The starting design is an antibody Fv modelled against a MoaD/ThiS family protein from Shimia.

Target: MVDVTLWSSMRRFADGQETVSVAGNTVGEVLQNLVTSYPGLEPVIEDGASLAVNGEYAGDSLQMEIKEGDEVFLLQRVRGG

Starting design: VH: EVQLQQSGAELVRPGALVKLSCKASGFTYRHSQAHWVKQRPEQGLELIGWIKPSNGEIIYDPKFQDKASITADTSSNTAYLQLSSLTSEDTAVYYCARQTLLLKEYWGQGTTLTVSS VL: DIKMTQSPSSMSASLGESVTITCKASRDIYKELSWYQQKPWKSPKTLIYYSDRLMDGVPSRFSGSGSGQDYSLTISSLESDDTATYYCLQAASDLSTFGSGTKLELK

Modelled complex:
Amino acid sequence: MVDVTLWSSMRRFADGQETVSVAGNTVGEVLQNLVTSYPGLEPVIEDGASLAVNGEYAGDSLQMEIKEGDEVFLLQRVRGG
Amino acid sequence: EVQLQQSGAELVRPGALVKLSCKASGFTYRHSQAHWVKQRPEQGLELIGWIKPSNGEIIYDPKFQDKASITADTSSNTAYLQLSSLTSEDTAVYYCARQTLLLKEYWGQGTTLTVSS
Amino acid sequence: DIKMTQSPSSMSASLGESVTITCKASRDIYKELSWYQQKPWKSPKTLIYYSDRLMDGVPSRFSGSGSGQDYSLTISSLESDDTATYYCLQAASDLSTFGSGTKLELK
Repeated sequence: MVDVTLWSSMRRFADGQETVSVAGNTVGEVLQNLVTSYPGLEPVIEDGASLAVNGEYAGDSLQMEIKEGDEVFLLQRVRGG
Repeated sequence: EVQLQQSGAELVRPGALVKLSCKASGFTYRHSQAHWVKQRPEQGLELIGWIKPSNGEIIYDPKFQDKASITADTSSNTAYLQLSSLTSEDTAVYYCARQTLLLKEYWGQGTTLTVSS
Repeated sequence: DIKMTQSPSSMSASLGESVTITCKASRDIYKELSWYQQKPWKSPKTLIYYSDRLMDGVPSRFSGSGSGQDYSLTISSLESDDTATYYCLQAASDLSTFGSGTKLELK
């Protein structure tokens, strides 16, 4: 299980929770499982929200590995580059 | 609902140039890819290449790199496939498909291209 | 470049049976694989994306599974409408590749 911390604007799609737990070994698996558990996140993720794993933003790198204990955030797209 | 509308059938002569189009409607995901796929009669599917309209990134199968030019117009949500120096080997149905970030994929109806001498 | 080996190339099965079609990748593709159905004279239709996710409107008798290099599509309770050619596609590399296809006919 991976603990994913949600940016405050996204928490409304997960019953107000700051952190949610989902299965997954890659960014792609975690994103898919987030959408399965919290369908309201699908448009946000499809519009460019993605994971940061131990401080590194994944973007659309679905194959990036996630290990148990990693620090994982779901972030809205960062503007400016 | 997502719909991909491809341009109509084409009958052209060898050596000509053709530009096929694929307009998406009901599809607003900015991180999508527009794929072009070739299918010769009674053959399997071949990827020609794709474009990410959001940033202009384009990838071609090397087999098509001198044959195909893929572009997109984000204002009209339309992708294009230009094929040059046409030969009988280019006679095929050409499909477009849009793939979302989460890897859902939606297909157009196909455009038949016939290269007749 | 990732090679996809799809098998079998063709098969016959009876109404109500269950069949399984396989695709093997030349390296780990991280579940980034889709399954398509193509009926004669029709465009492909996405059945399954991301290895095991059912596309909206696809009957639940279609199911996908697999990870790493080995993936399968199972069609349970075959109906006459399932006569088609089935393809896999890997989306793990920049240059996606299709399997060679499996032609399914009901006898």

Numbering is sequential along each chain. Binder residues are marked VH or VL, and unmarked residues belong to the target. CDR-H3 lies across the target's helical residues Gln32, Ile45 and Glu46 and reaches the loop residues Asp60 and Leu62. CDR-H1 sits by Glu46 to Gly48, while the light chain meets the helix from Glu29 to Thr36 and the loop residue Gln63. VH Lys52, VH Lys104 and VL Lys31 form salt bridges with Asp60, Glu42 and Glu29, respectively. All structures here are predicted, and the binding outcomes are computed from them rather than measured.

With VH L103S and VL R53Y, binding is expected to decrease sharply relative to the starting design. VH Leu103 rested against the target's Leu62, and VL Arg53 hydrogen-bonded to Asn33 and Thr36. The variant cannot be placed reliably, so either loss could be responsible. The starting sequence remains the working design.

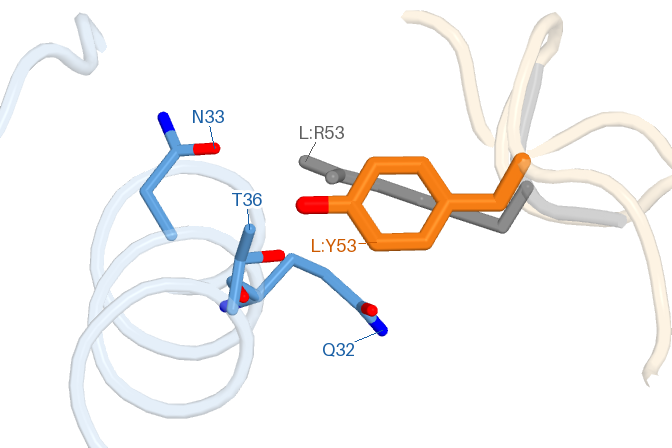
VL R53Y near target Gln32, Asn33 and Thr36, with the variant laid onto the earlier pose, the old side chain in gray, the new in orange and target residues in blue. In every panel, a dashed line is a polar contact in that particular model; the discussion ignores those that don't recur across predictions.

The swap VH R30K is predicted to be neutral for binding. In CDR-H1, the arginine touched Asp47 and the target's similarly charged Arg77. Lysine gives up those contacts but stays near that positive charge, suggesting that they contribute little. The swap is not kept.

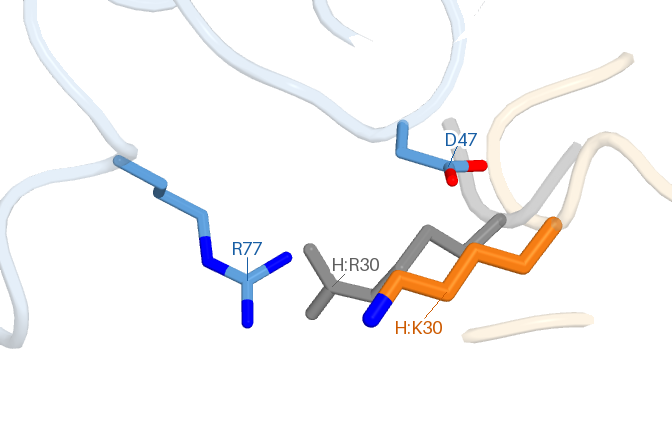
VH R30K with target Asp47 and Arg77.

VL E32M modifies CDR-L1, and predicted affinity rises. Glutamate touched only Gln63, whereas methionine also reaches Leu62, and VH Leu102 gains contact with Glu42. A flexible nonpolar side chain probably suits the target's leucine better than a carboxylate does. This variant becomes the working design.

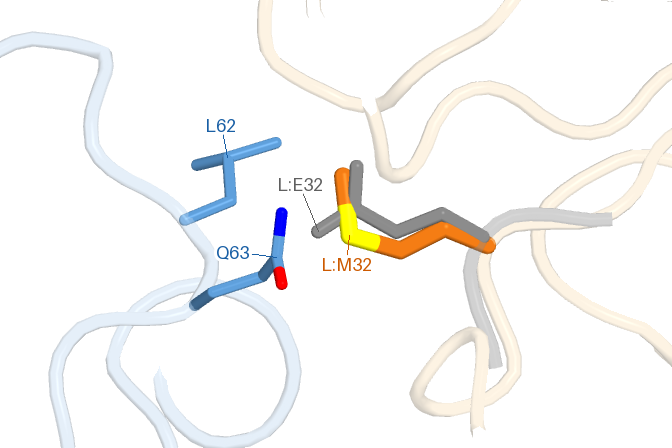
VL E32M with target Leu62 and Gln63.

Once VL Y49D is introduced, binding is expected to fall far below that of the working design. This framework tyrosine only grazed Gln32, and aspartate makes no lasting contact. However, VH Leu102 loses Val35 and Glu42, and VL Arg53 trades its hydrogen bond to Asn33 for one to Gln32. The ring may support the neighboring loops, and it is retained.

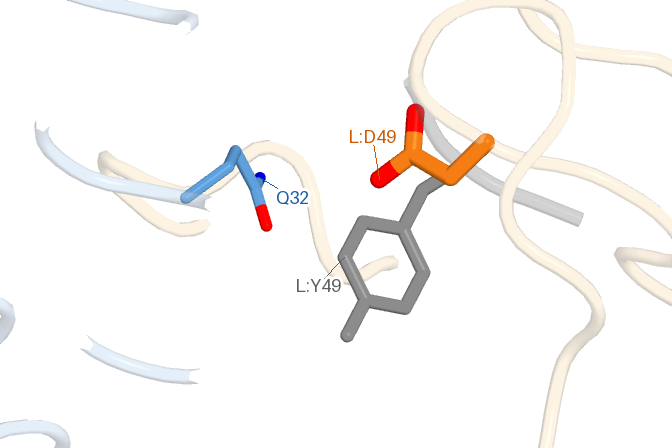
VL Y49D with target Gln32.

VH L102V is predicted to be highly detrimental. This CDR-H3 leucine nestled among Leu31, Gln32, Val35, Glu42, Ile45 and Glu46, with its backbone hydrogen-bonded to Gln32. Valine leaves the binding mode uncertain, plausibly because it is too short to fill the space between the target's helices. Leucine stays.

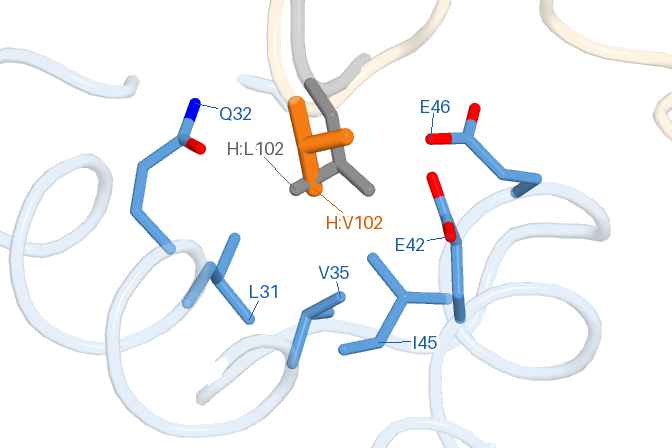
VH L102V with target Leu31, Gln32, Val35, Glu42, Ile45 and Glu46.

With VL Y50T in CDR-L2, modelled affinity drops steeply. The tyrosine lay against Gly28, Glu29 and Gln32 and hydrogen-bonded to the Glu29 backbone. No dependable placement emerges for the variant. Threonine keeps a hydroxyl but probably lacks the reach and flat surface needed to cover this helix, and the swap is dropped.

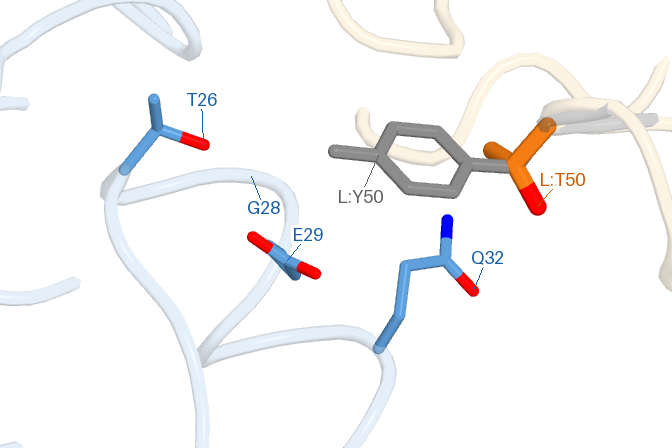
VL Y50T, laid onto the earlier pose, with target Thr26, Gly28, Glu29 and Gln32.

When VH Q99R and VL A92V are combined, binding is expected to increase. VH position 99 has no stable target contact before or after. In CDR-L3, the backbone hydrogen bond from VL position 92 to Gln63 disappears, as does the contact between VL Met32 and Gln63. The contacts do not explain the gain, and both swaps enter the working design.

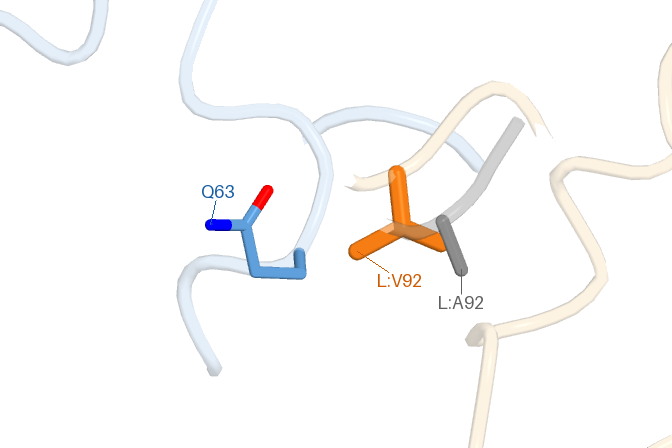
VL A92V with target Gln63.

Together, VH Y29R and VH L101R are predicted to be neutral. VH Tyr29 had no persistent contact in the working design, and its replacement touches Glu46. VH Leu101 lay against Asp60 and Leu62, whereas arginine there forms a salt bridge with Asp60 and hydrogen bonds to the backbone of Ile45, Ala49 and Gly59. These polar gains may be offset by the lost Leu62 contact and the cost of shedding water. Neither swap is kept.

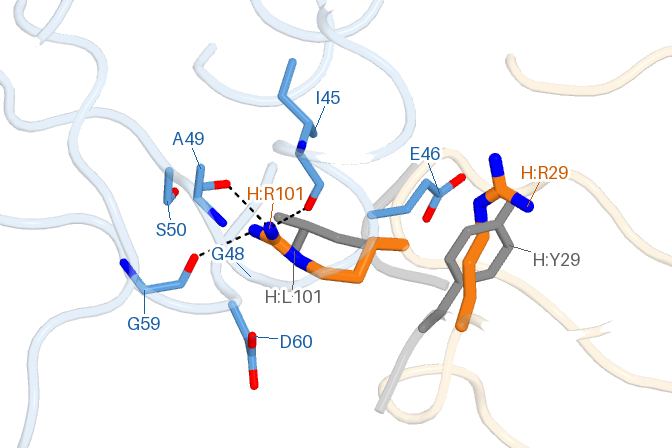
VH L101R and VH Y29R with target Ile45, Glu46, Gly48, Ala49, Ser50, Gly59 and Asp60.

VH Y29Q and VL-adjacent CDR-H3 swap VH L103V are applied next, and predicted affinity falls sharply. VH Tyr29 was not steadily engaged, while VH Leu103 touched Leu62. The variant has no trustworthy placement. Shortening the leucine may cost packing or alter CDR-H3, but the effects of the swaps cannot be separated, and both are discarded.

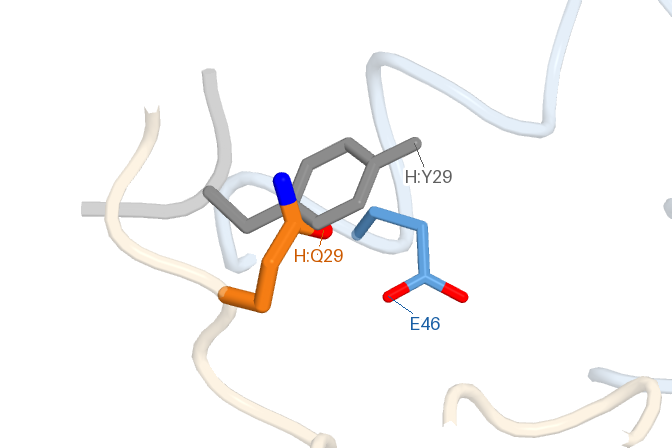
VH Y29Q with target Glu46.

With VH H31R and VH L101F, binding is expected to improve on the working design. VH His31 touched Asp47 and Gly48 and hydrogen-bonded to the Asp47 backbone. Arginine extends further, bonding to the backbone of Ile45, Ala49 and Gly59 and to Ser50, and forming a salt bridge with Asp60. Its own backbone bonds to that of Glu46. VH Phe101 keeps the leucine's contacts with Asp60 and Leu62, adding Ile45 and a backbone hydrogen bond to Glu46.

The pair appears to serve both the oxygen-rich pocket and the nonpolar surface beside it, although neither swap is tested alone. Both are carried forward.

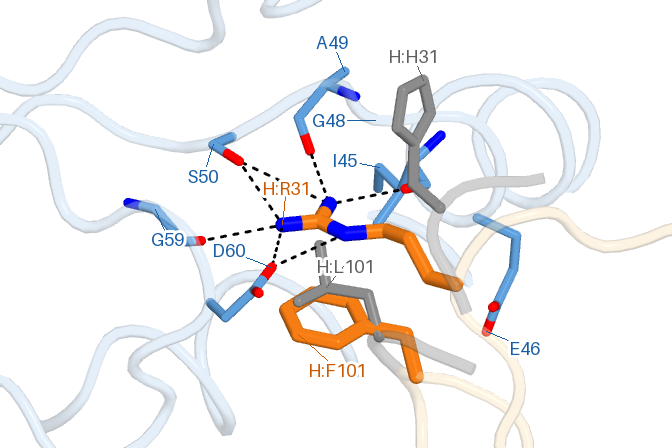
VH H31R and VH L101F with target Ile45, Glu46, Gly48, Ala49, Ser50, Gly59 and Asp60.

The combination of VH F101R and VL Y30H is predicted to be detrimental. VL position 30 touches Gln63 with either ring. VH Arg101 gives up the phenylalanine's packing with Ile45 and Leu62 and enters the polar pocket, while VH Arg31 loses its bonds to the backbone of Ile45 and Glu46. The arginines probably compete for one site, a conflict absent when VH position 31 was histidine. The working design is unchanged.

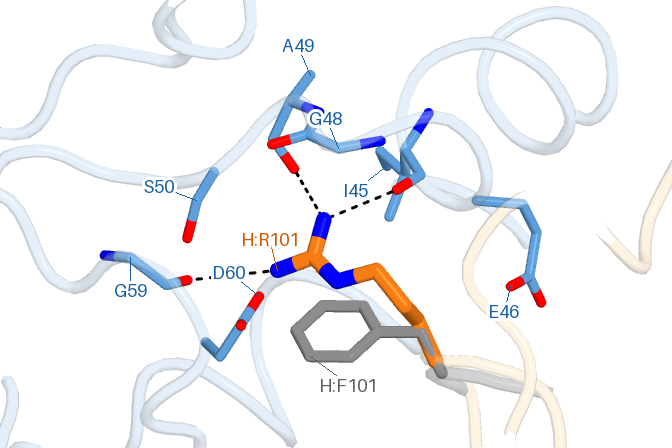
VH F101R with target Ile45, Glu46, Gly48, Ala49, Ser50, Gly59 and Asp60.

VH R30S and VH T100H are introduced together, and computed affinity falls substantially. Serine replaces the arginine's bond to the Asp47 backbone with bonds to Asp47 and the Glu46 backbone, and removes the like charge near Arg77. Histidine touches Glu46 but lacks the threonine's hydrogen bond to it. That loss, or the removal of a positive charge beside acidic residues, could explain the result. Neither swap is adopted.

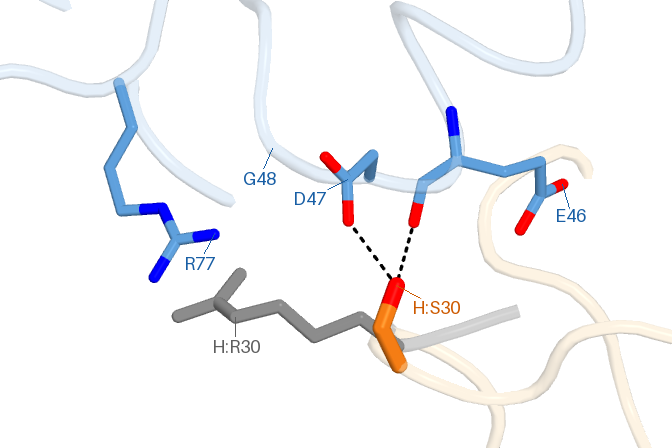
VH R30S with target Glu46, Asp47, Gly48 and Arg77.

Once VH L102G and VL R27S are made, binding is expected to decrease sharply. Glycine preserves the backbone hydrogen bonds to Gln32 and Glu46 but loses all the leucine's packing, and VH Thr100 no longer bonds to Glu46. VL Arg27 only brushed Gln63, and serine makes no regular contact. The emptied space between the helices is the likelier cause, in line with the valine variant, and the pair is dropped.

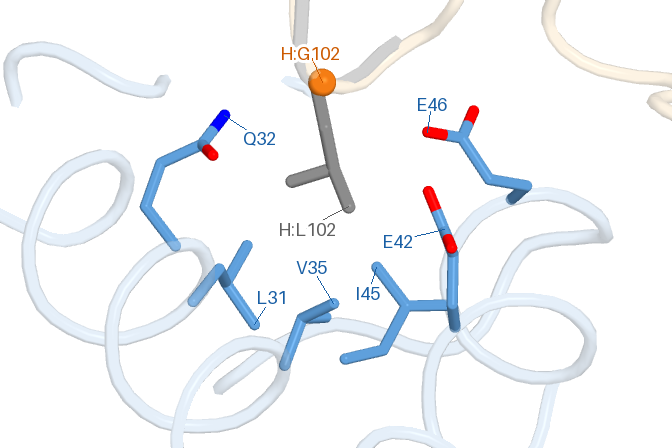
VH L102G with target Leu31, Gln32, Val35, Glu42, Ile45 and Glu46.

VH Y29F is predicted to be neutral. Tyrosine now rests against Glu46, and phenylalanine does the same, while neighboring VH Arg30 gains a salt bridge with Asp47. The hydroxyl appears dispensable, but the working design keeps its tyrosine.

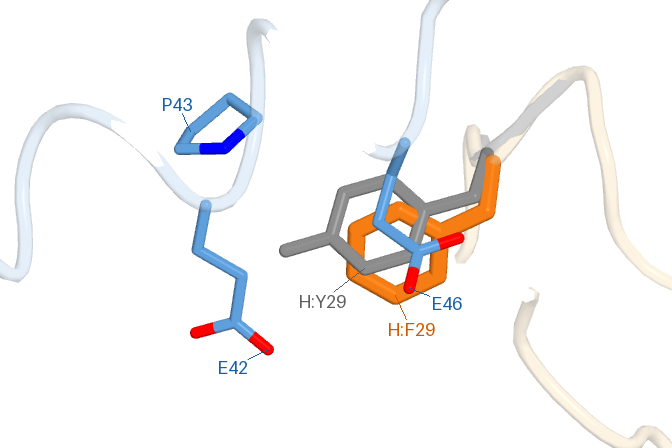
VH Y29F with target Glu42, Pro43 and Glu46.

With VH L102Y, modelled affinity declines steeply. Tyrosine touches the same residues as leucine, plus Glu42, but its backbone bond to Glu46 is gone. Hydrogen bonds from VH Arg30 to the Asp47 backbone, VH Arg31 to Ser50 and VH Thr100 to Glu46 also disappear. The larger ring probably displaces the surrounding loops, so leucine is retained.

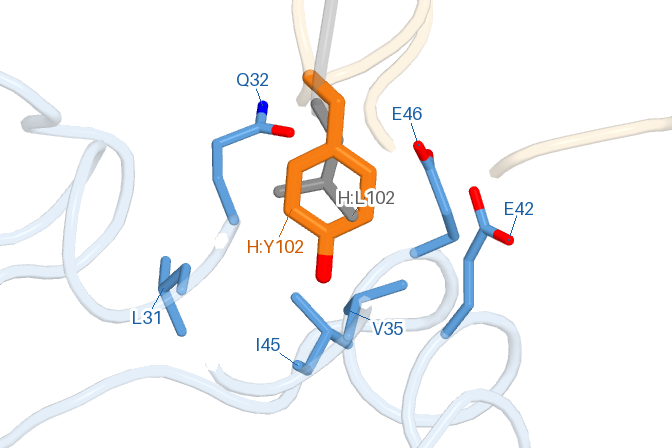
VH L102Y with target Leu31, Gln32, Val35, Glu42, Ile45 and Glu46.

For the variant carrying VH Y29T and VL Y50R, binding is expected to be far weaker. VH Thr29 loses the contact with Glu46. VL Arg50 still touches Gly28 and Gln32 but lacks the tyrosine's hydrogen bonds to Thr26 and the Glu29 backbone, and VH Leu102 loses Leu31 and its backbone bond to Gln32. Given the earlier result for VL Y50T, removing this ring plausibly contributes. Both swaps are set aside.

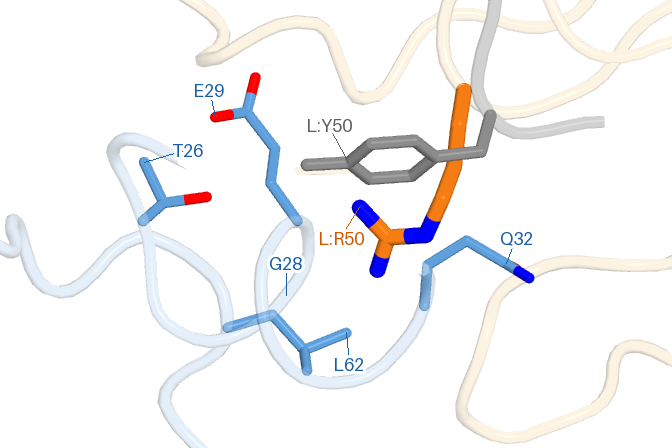
VL Y50R with target Thr26, Gly28, Glu29, Gln32 and Leu62.

Applied together, VH T100N and VH F101N are predicted to be detrimental. VH Asn100 preserves a hydrogen bond to Glu46, but VH Asn101 only skims the surface that phenylalanine covered. VH Arg31 loses its bonds to the backbone of Ile45 and Glu46, although VH Lys104 gains a salt bridge with Glu46. A small polar residue seems a poor match for Ile45 and Leu62, and the working design stands.

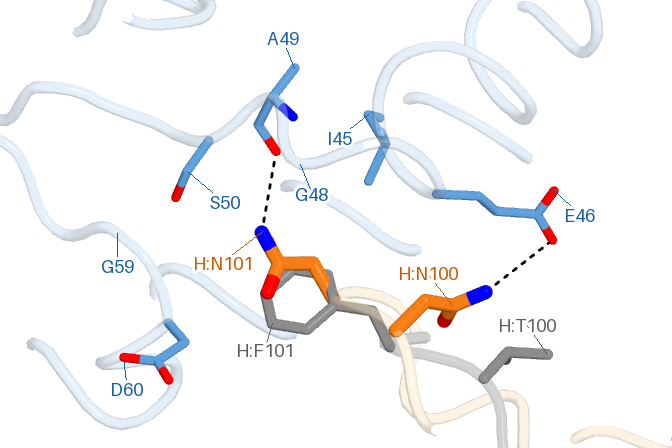
VH F101N and VH T100N with target Ile45, Glu46, Gly48, Ala49, Ser50, Gly59 and Asp60.

VH L102H and VH L103Y alter adjacent CDR-H3 positions, and predicted affinity falls sharply. VH Leu102 filled the space bordered by Leu31, Val35 and Ile45, while VH Leu103 was only lightly in touch with Leu62. The variant's position on the target is unresolved. A polar ring in the nonpolar recess is a plausible cause, though the added tyrosine may also interfere. Neither swap is kept.

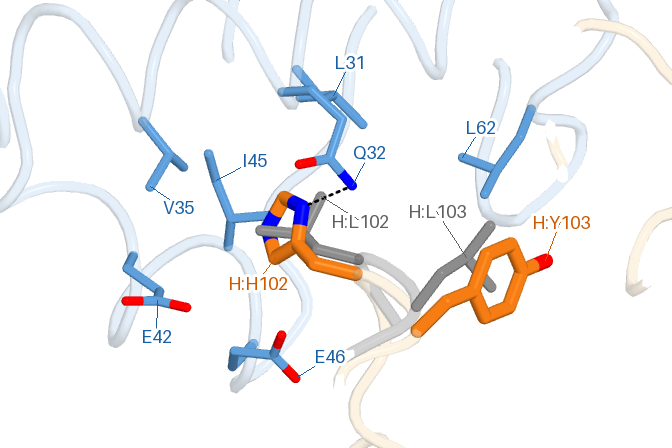
VH L102H and VH L103Y with target Leu31, Gln32, Val35, Glu42, Ile45, Glu46 and Leu62.

The best design overall carries VH H31R, Q99R and L101F with VL E32M and A92V. It is predicted to bind far better than the starting design, and its interface is modelled with confidence. In this model, VL Val92 touches Gln63.

Final design: VH: EVQLQQSGAELVRPGALVKLSCKASGFTYRRSQAHWVKQRPEQGLELIGWIKPSNGEIIYDPKFQDKASITADTSSNTAYLQLSSLTSEDTAVYYCARRTFLLKEYWGQGTTLTVSS VL: DIKMTQSPSSMSASLGESVTITCKASRDIYKMLSWYQQKPWKSPKTLIYYSDRLMDGVPSRFSGSGSGQDYSLTISSLESDDTATYYCLQAVSDLSTFGSGTKLELK

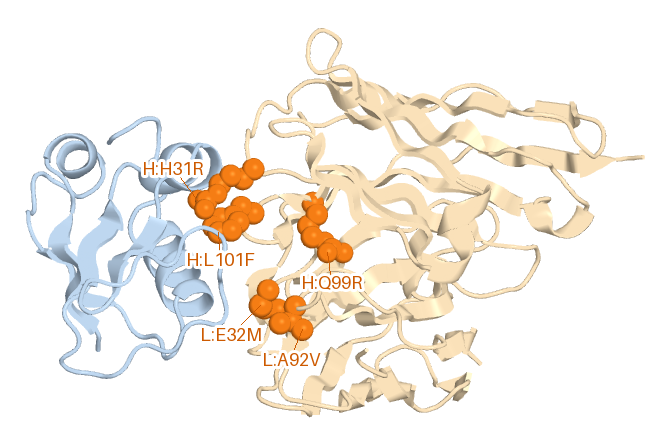
The whole final complex, with the target in pale blue, the binder in pale orange and side chains that differ from the start as orange spheres.

For this target, the predictions favor leucine at VH 102, fitted among Leu31, Val35 and Ile45 with its backbone bonded to Gln32 and Glu46. They also favor tyrosine at VL 50, covering the helix at Gly28, Glu29 and Gln32, with VL Tyr49 preserved beside it. The oxygen-rich pocket by Ser50 and Asp60 appears best served by a single arginine at VH 31, paired with phenylalanine at VH 101 against Ile45 and Leu62. Methionine at VL 32 extends the nonpolar contact with Leu62. Around this core, the favored design keeps a hydrogen bond from VH Thr100 to Glu46 and lysines facing Glu29, Glu42 and Asp60, and it includes VH Arg99 and VL Val92, whose joint benefit is unexplained.

The predictions argue against smaller or bulkier residues at VH 102, removal of either light-chain tyrosine at 49 or 50, and a second arginine or a small polar residue at VH 101. Keeping VH Leu103 is also prudent, although it was only changed alongside other swaps. Conservative changes at VH 29 and 30 are predicted to make little difference.